Q: The target is an allene oxide cyclase barrel-like domain-containing protein from Propionibacteriales: MTAVLGSAAAVCAFSIPAASANSPAQHFVQDATGDVLDCGSVVYSITSGSIKLVLHEGTSASGNTNVTGTVTTQAVVAKDEAGNVYSVRGTEWFGATENAQQGTFQATFTAELQVVAKGSGRVDNVKVMEHITIVNDNVNEFDFGTCVAP

The starting nanobody, numbered sequentially along its chain, is: QVQLQESGGGLVQAGGSLRLSCAASGQTDFIVIMGWFRQAPGKEREFVALIFLFFGRTYYADSVQGRFTISRDNAETTVYLQMNSLKPEDTAVYYCAAKALFRISPSGLFDYWGQGTQVTVSS

This is the structural model for those sequences.
Amino acid sequence: MTAVLGSAAAVCAFSIPAASANSPAQHFVQDATGDVLDCGSVVYSITSGSIKLVLHEGTSASGNTNVTGTVTTQAVVAKDEAGNVYSVRGTEWFGATENAQQGTFQATFTAELQVVAKGSGRVDNVKVMEHITIVNDNVNEFDFGTCVAP
Amino acid sequence: QVQLQESGGGLVQAGGSLRLSCAASGQTDFIVIMGWFRQAPGKEREFVALIFLFFGRTYYADSVQGRFTISRDNAETTVYLQMNSLKPEDTAVYYCAAKALFRISPSGLFDYWGQGTQVTVSS
Repeated sequence: MTAVLGSAAAVCAFSIPAASANSPAQHFVQDATGDVLDCGSVVYSITSGSIKLVLHEGTSASGNTNVTGTVTTQAVVAKDEAGNVYSVRGTEWFGATENAQQGTFQATFTAELQVVAKGSGRVDNVKVMEHITIVNDNVNEFDFGTCVAP
Repeated sequence: QVQLQESGGGLVQAGGSLRLSCAASGQTDFIVIMGWFRQAPGKEREFVALIFLFFGRTYYADSVQGRFTISRDNAETTVYLQMNSLKPEDTAVYYCAAKALFRISPSGLFDYWGQGTQVTVSS
């Protein structure tokens, strides 16, 4: 009853407006210059273009809070370490779910991006899935980043 | 690119308080998660607190629940860790970390890490 310690509600007072059921989609656009797609053996550095995020939040009938977001590329250009130039197109999706009664939080990040050279077509395909689960003080994560170099 | 800079560490007596800050700079608009981890000598880095920036949701390790509070500055990408009722076992280097969308890393969920700030709690 009394102290709502560690409650997400208490901290949300200082955040972007807390989600309510059926919140309208939020849209954000960011200059992507300076971003990096690091495939280990090949690093693609973004030199121009932007990315757009469309974000949704809602609460299910069971009381779970759900967030989904989609990131898409807009005219994104990259270069590798040798200076070769590519276009980057595709989507990153993320989803998060919180069940405050059970104290669980999950988030999944998935990307499918194509790296395309003029005259050569697709030279790489970046697939990543990352997952985080928090139950009390346990954080689990894994990464399946996959890049197909030319 | 994003740079993370921690500040606010130091020496404090048990039962005291400290407030850590982590300022993110650079291309920060698509940072979705920021958090605090800590590492004591000879131990693995452990989760302390996390904030999901778009909605301000917070999560804490059980060992700090009720004593530590993570928060953010709405105008800038800066997060804080308010640490109250400190215990000697809270002594560690505290690291800020961030996850950004449209960033692919070969390791781990978090894409960016700060250099760390020392917190020492004396008995």

A: All structures and binding outcomes here are computer predictions rather than measurements.

Q: I'm deciding whether to order the I104V candidate. Does it bind better or worse than the starting design?

A: Neither; predicted binding is about the same. In the binder's CDR3 loop, Ile104 rests against target Leu37, Val126 and Val128 and forms a backbone hydrogen bond with Asp38. The shorter valine loses Val126 and that bond as the pose shifts, apparently at little cost. The starting design remains the running best.

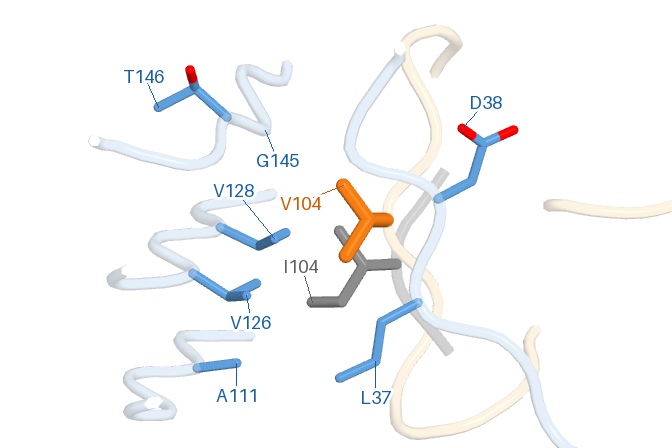
I104V is shown with the old side chain gray, the new one orange, and target residues including Leu37, Val126 and Val128 blue. Dashes in these pictures mark polar contacts in a single prediction; the text follows the consensus of the predictions, so the two can differ.

Q: Relative to the running best, would F54I, R103F and L109K together raise or lower binding?

A: Lower it, the predictions say. In CDR2, Ile54 keeps target Leu55 but loses Leu53. In CDR3, Phe103 only grazes target Val36, where arginine packed, and Lys109 keeps target Glu141 but gives up Phe109 and Ile132. Reduced hydrophobic packing is a plausible cause, though no single change can be blamed. None is kept.

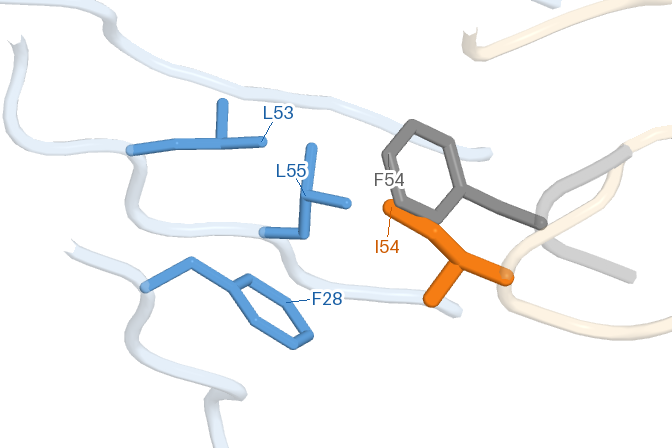
F54I is shown with target Phe28, Leu53 and Leu55.

Q: What is the expected binding outcome of L101N?

A: Probably unchanged binding, by prediction. Leu101 in CDR3 touches target Leu53, Val71, Glu92, Phe94 and Phe109, while the polar asparagine retains only Val71. The pose shifts, and new contacts from binder Phe30 and Leu50 may offset the loss. The change is not kept.

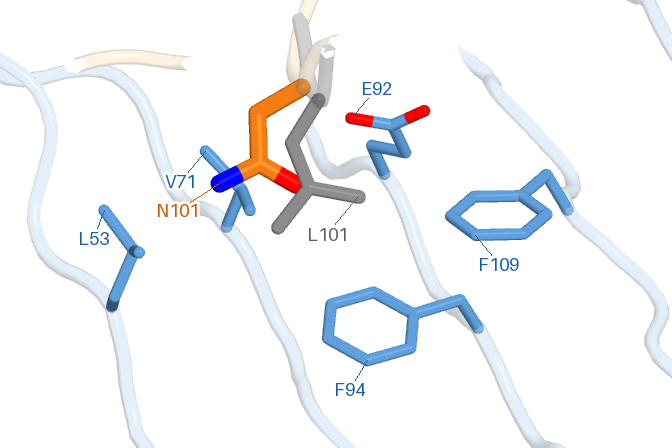
L101N is shown among target Leu53, Val71, Phe94 and Phe109.

Q: Does T58Y impair binding?

A: No; modelled binding is left intact. Neither threonine nor tyrosine at this CDR2 position holds a lasting contact with the target, which probably explains why the added ring makes no difference. Thr58 stays.

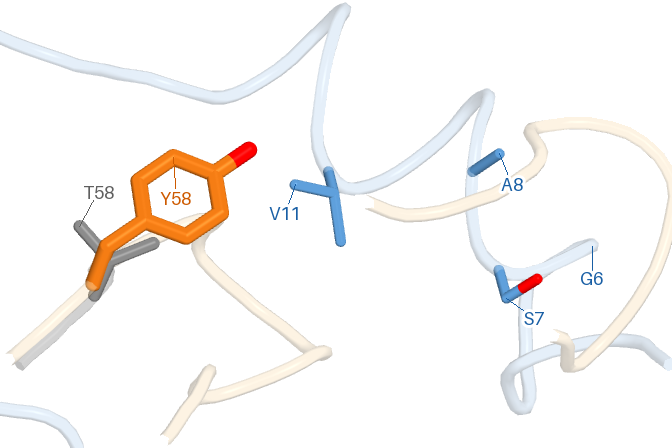
T58Y is shown with target Gly6, Ser7, Ala8 and Val11.

Q: Would L109S leave the nanobody binding any differently from the running best?

A: Yes, it is predicted to bind more strongly. Binder Leu109 lies against target Phe109, Ile132 and Glu141, with a backbone hydrogen bond to Glu141. The small, polar serine has no persistent contact, and binder Tyr59 also loses its hydrogen bond to target Glu98. The contacts don't explain the gain, but L109S joins the running best.

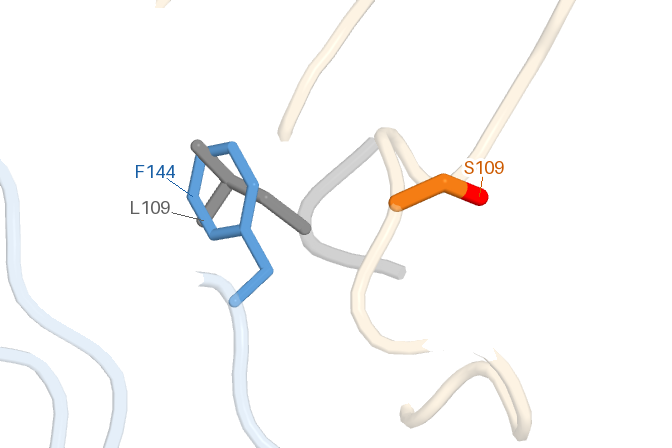
L109S is shown near target Phe144, with the old binder laid onto the new pose.

Q: With Ser109 in place, what's the verdict on I104V?

A: Unfavourable, with weaker predicted binding. Valine again loses target Val126, and it keeps the backbone hydrogen bond to Asp38 but not the one isoleucine now makes to Val36. Since the same change was neutral earlier, its cost seems to depend on the rest of the binder. Ile104 stays.

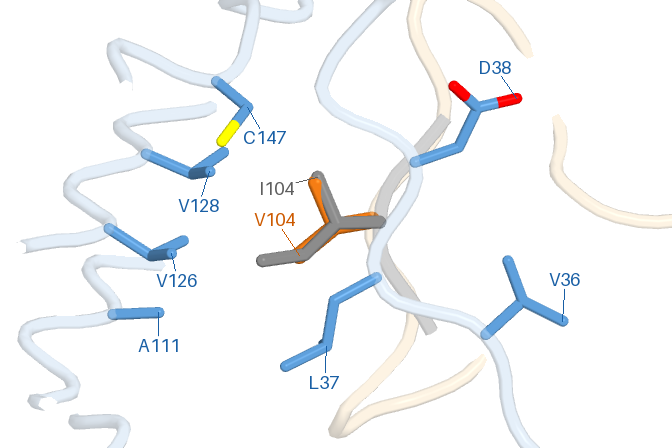
I104V is shown with target Val36, Leu37, Asp38, Val126 and Val128.

Q: Does the K99V candidate bind better or worse than the running best?

A: Worse; predicted binding drops. Lys99 in CDR3 leans on target Phe109 and forms a salt bridge with Glu130. Valine preserves the Phe109 contact but has no charge to offer, so the missing salt bridge is the likely cost. The lysine is retained.

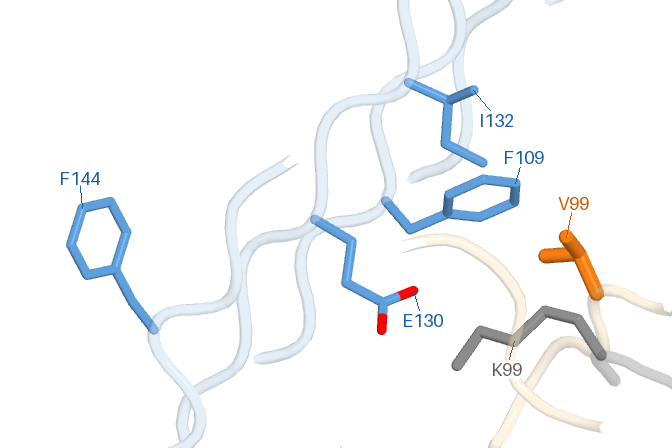
K99V is shown with target Phe109 and Glu130.

Q: Would R103T be expected to raise or lower binding?

A: Neither; it is expected to leave binding unchanged. Arg103 in CDR3 sits against target Val36, whereas the shorter threonine only skims Asp35 and Val36. The arginine has no salt bridge to lose in this pose, which may be why its charge is dispensable here. Binder Leu50 also picks up target Phe142, and binder Ile104 reaches target Cys147, perhaps compensating. The running best keeps Arg103.

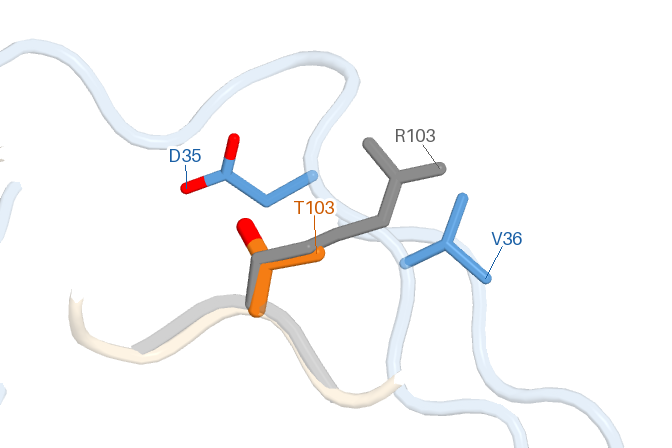
R103T is shown with target Asp35 and Val36.

Q: What should I expect from I33L with S105G?

A: Diminished binding is the prediction. Residue 33 in CDR1 touches target Phe109 either way, and residue 105 in CDR3 still just brushes target Asp38. Elsewhere, binder Gln27 loses a hydrogen bond to target Asp31, and binder Phe30 loses target Lys52 and Val71. Altered branching or glycine's flexibility might unsettle the loops, but their effects can't be separated. Both changes are dropped.

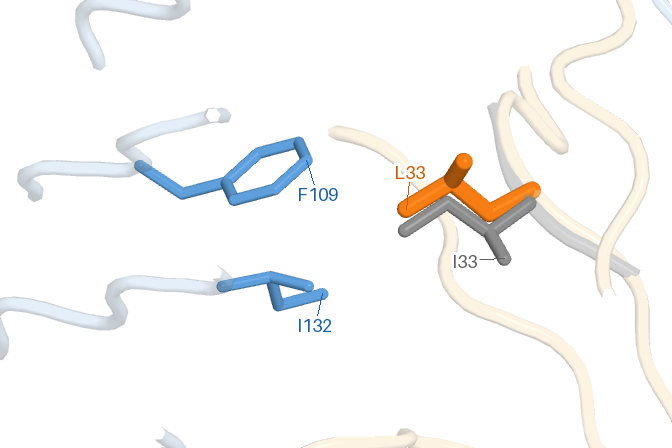
I33L is shown with target Phe109 and Ile132.

Q: Do F54V and K99Y together impair binding?

A: Yes, computed binding is impaired. Binder Phe54 covers target Leu55, Val67 and Phe94, while the smaller valine reaches only Leu55. Tyr99 meets target Phe94, Phe109 and Ile132 but cannot replace lysine's salt bridge to Glu130. The pose moves, and the salt bridge from binder Arg57 to target Glu98 goes too. The tyrosine's extra packing apparently fails to make up for these losses, though the share due to each change is unknown. Neither is adopted.

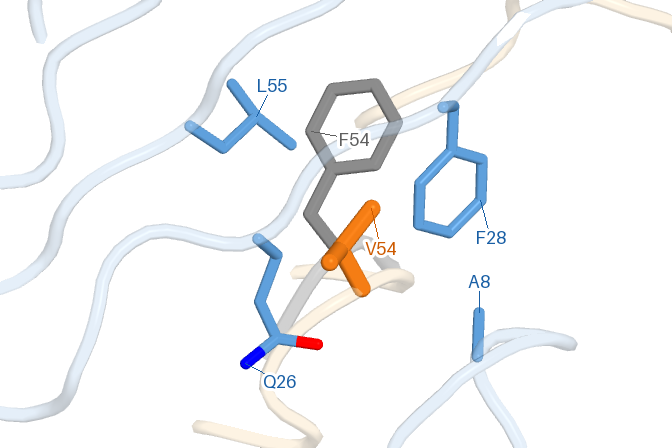
F54V is shown with target Gln26, Phe28 and Leu55, with the old binder laid onto the new pose.

Q: Would F30H make the nanobody bind any differently?

A: Yes, more weakly in the prediction. Phe30 in CDR1 spreads across target Phe28, Gln30, Ile51, Lys52, Leu53 and Val71, a largely hydrophobic patch. Histidine forms hydrogen bonds to Gln30 and Asp35, but its packing shrinks to Gln30 and Ile51. This suggests that the patch gains more from a broad nonpolar ring than from new polar bonds. Phe30 stays.

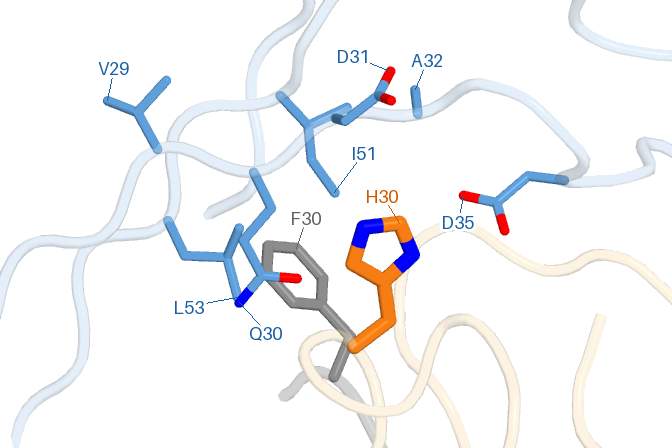
F30H is shown with target Gln30, Asp35, Ile51 and Leu53.

Q: What's the verdict on P106S with S109D?

A: Unfavourable; modelled binding weakens. In CDR3, Ser106 keeps proline's contact with target Asp38 and adds hydrogen bonds to it, while Asp109 lightly touches target Phe144. Binder Arg103 also gains a hydrogen bond to the backbone of target Val36, so the contacts alone don't account for the drop. Losing proline's rigidity, or bringing a negative charge toward an acidic part of the target, could be responsible. The pair is set aside.

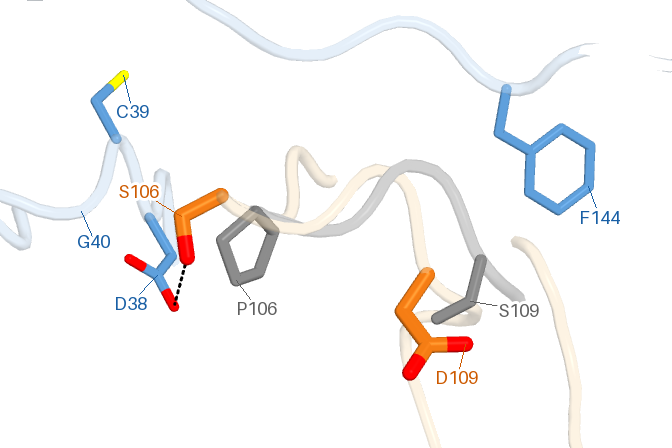
P106S and S109D are shown with target Asp38, Cys39, Gly40 and Phe144.

Q: If I order the F102L candidate, should it bind better or worse than the running best?

A: Far worse; predicted binding drops sharply. Phe102 in CDR3 nestles among target Asp35, Leu37, Ile46, Ile51, Thr73 and Leu113. Leucine keeps the backbone hydrogen bond to target Glu92, but its side chain meets only Ile51. Being hydrophobic is apparently not enough here, and the pocket seems to need the size and shape of the ring. Phe102 stays.

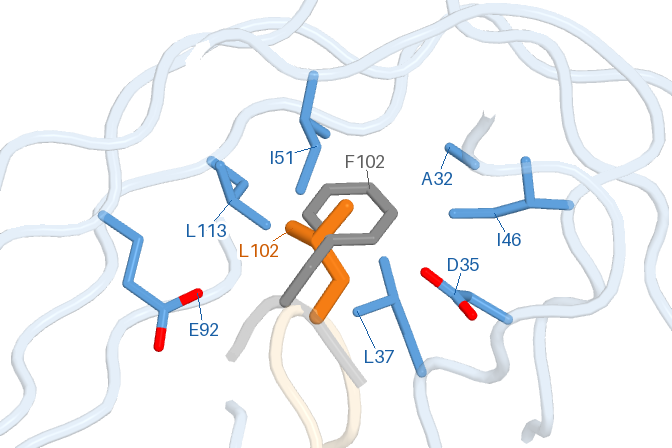
F102L is shown among target Leu37, Ile46, Ile51, Glu92 and Leu113.

Q: Relative to the running best, would R57D with L101V raise or lower binding?

A: Raise it, according to the prediction. In CDR2, Arg57 forms a salt bridge with target Glu98; aspartate loses it and sits near the like charge of target Glu57, which would ordinarily be a penalty. In CDR3, Val101 keeps target Val71, Phe94 and Phe109 but lets go of Leu53. The pose shifts, with binder Phe30 trading target Lys52 and Leu53 for Asp31 and Ala32. The local contacts offer no clear reason for the gain, which may come from the new seating of the binder. Both changes enter the running best, and neither can take the credit alone.

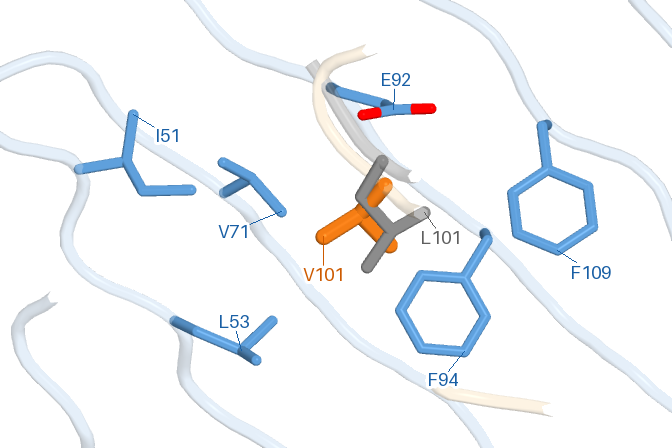
L101V is shown with target Leu53, Val71, Phe94 and Phe109.

Q: What is the expected binding outcome of F102A?

A: Binding is expected to be greatly diminished. In the current pose, binder Phe102 fills the space between target Ile51, Val71, Thr73 and Leu113. Alanine's methyl group reaches none of them, although the backbone hydrogen bond to target Glu92 survives. Leucine and alanine both keep that bond and both fare much worse, which points to the ring's packing as the important part. The change is discarded.

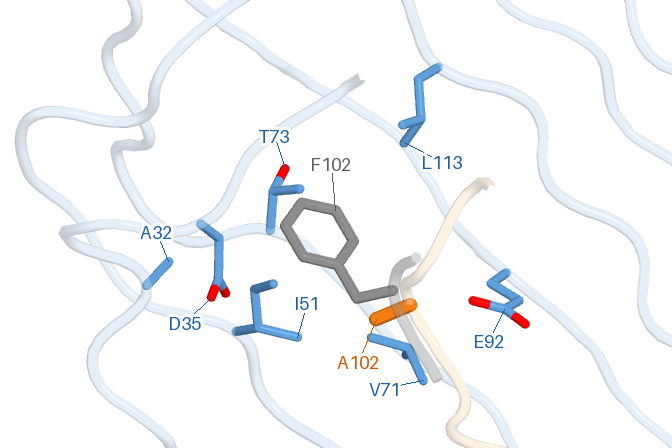
F102A is shown among target Ile51, Val71, Thr73, Glu92 and Leu113.

Q: Does D29N impair binding?

A: No, it improves predicted binding. Asp29 in CDR1 rests on target Gln30 and makes a backbone hydrogen bond to it. Asparagine still lies against Gln30 and forms a hydrogen bond to the backbone of target Asp31. A neutral amide can donate a hydrogen bond and carries no negative charge, so it plausibly suits this acidic stretch better. Elsewhere, binder Phe102 adds contacts with target Thr91 and Glu92, and binder Arg103 gains a salt bridge with target Asp35. D29N is carried forward.

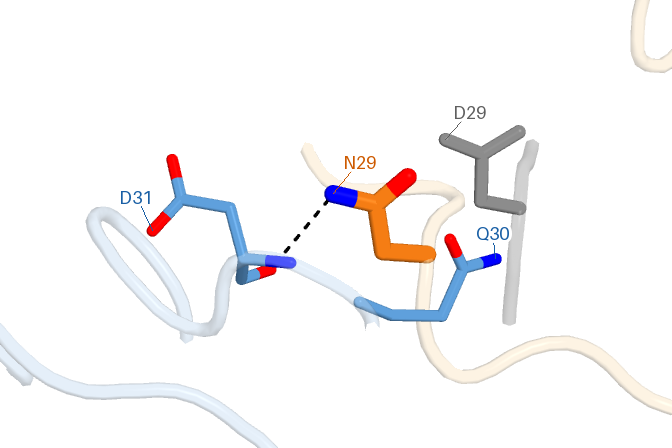
D29N is shown with target Gln30 and Asp31.

Q: Would L53W, F55I and I104V together leave it binding any differently from the running best?

A: Yes, it is modelled as binding more strongly. Binder position 53 in CDR2 has no lasting target contact as either leucine or tryptophan. Binder Ile55 keeps the hydrophobic target residues Leu55 and Val67 while shedding phenylalanine's contacts with the more polar Gln26, His56 and Glu57. In CDR3, Ile104 touches target Cys39, Val126 and Gly145, whereas valine settles against Leu37 and Cys147. The smaller side chains may fit this pose better, but the gain belongs to the group, and I104V alone was neutral or unfavourable in earlier backgrounds. All three join the running best.

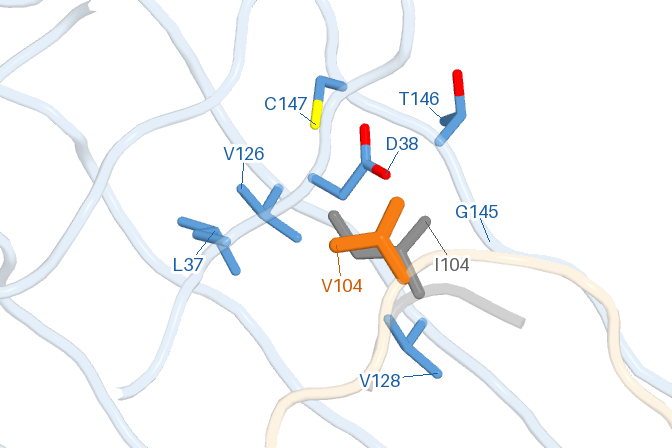
I104V is shown with target Leu37, Val126, Gly145 and Cys147.

Q: Which design comes out best overall?

A: The one carrying D29N, L53W, F55I, R57D, L101V, I104V and L109S. Its predicted binding is far better than that of the starting design, and its interface is modelled with confidence.

Its sequence is: QVQLQESGGGLVQAGGSLRLSCAASGQTNFIVIMGWFRQAPGKEREFVALIFWFIGDTYYADSVQGRFTISRDNAETTVYLQMNSLKPEDTAVYYCAAKAVFRVSPSGSFDYWGQGTQVTVSS

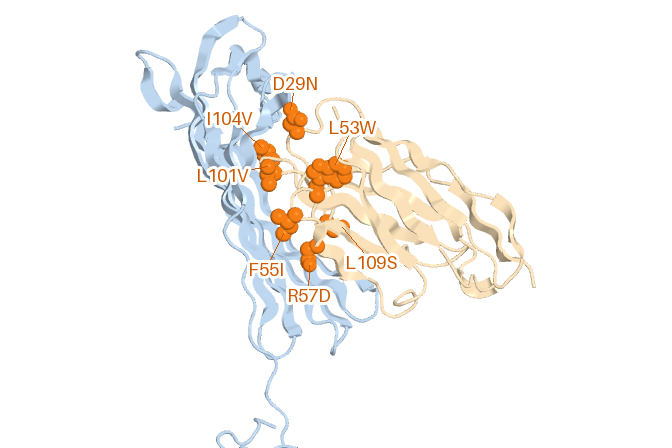
The whole final complex is shown with the target pale blue, the binder pale orange, and the side chains that differ from the start as orange spheres.

Q: What does this target want from a binder?

A: The predictions favor hydrophobic packing across the target's strands, supported by a few well-placed polar contacts. The clearest preference is for phenylalanine at binder position 102, set among target Ile51, Val71, Thr73 and Leu113. They also favor a nonpolar ring at binder position 30, beside target Ile51, and lysine at 99, paired with target Glu130. Binder Phe54, against target Leu53 and Leu55, looks worth keeping, although it is only ever replaced alongside other changes.

At the edges, the predictions prefer neutral asparagine to aspartate at binder position 29, and serine to leucine at 109, where it ends up hydrogen bonded to target Glu141. Smaller branched side chains serve at positions 55, 101 and 104, but their gains appear only in combinations, as does that of Asp57.

The changes to avoid, by these predictions, are shrinking Phe102, making position 30 polar and removing the charge at 99. Both candidates with a charge at 109 also fare worse, though each carries other changes. Extra hydrogen bonds do not guarantee better predicted binding, and a change such as I104V needs judging afresh whenever the rest of the binder changes.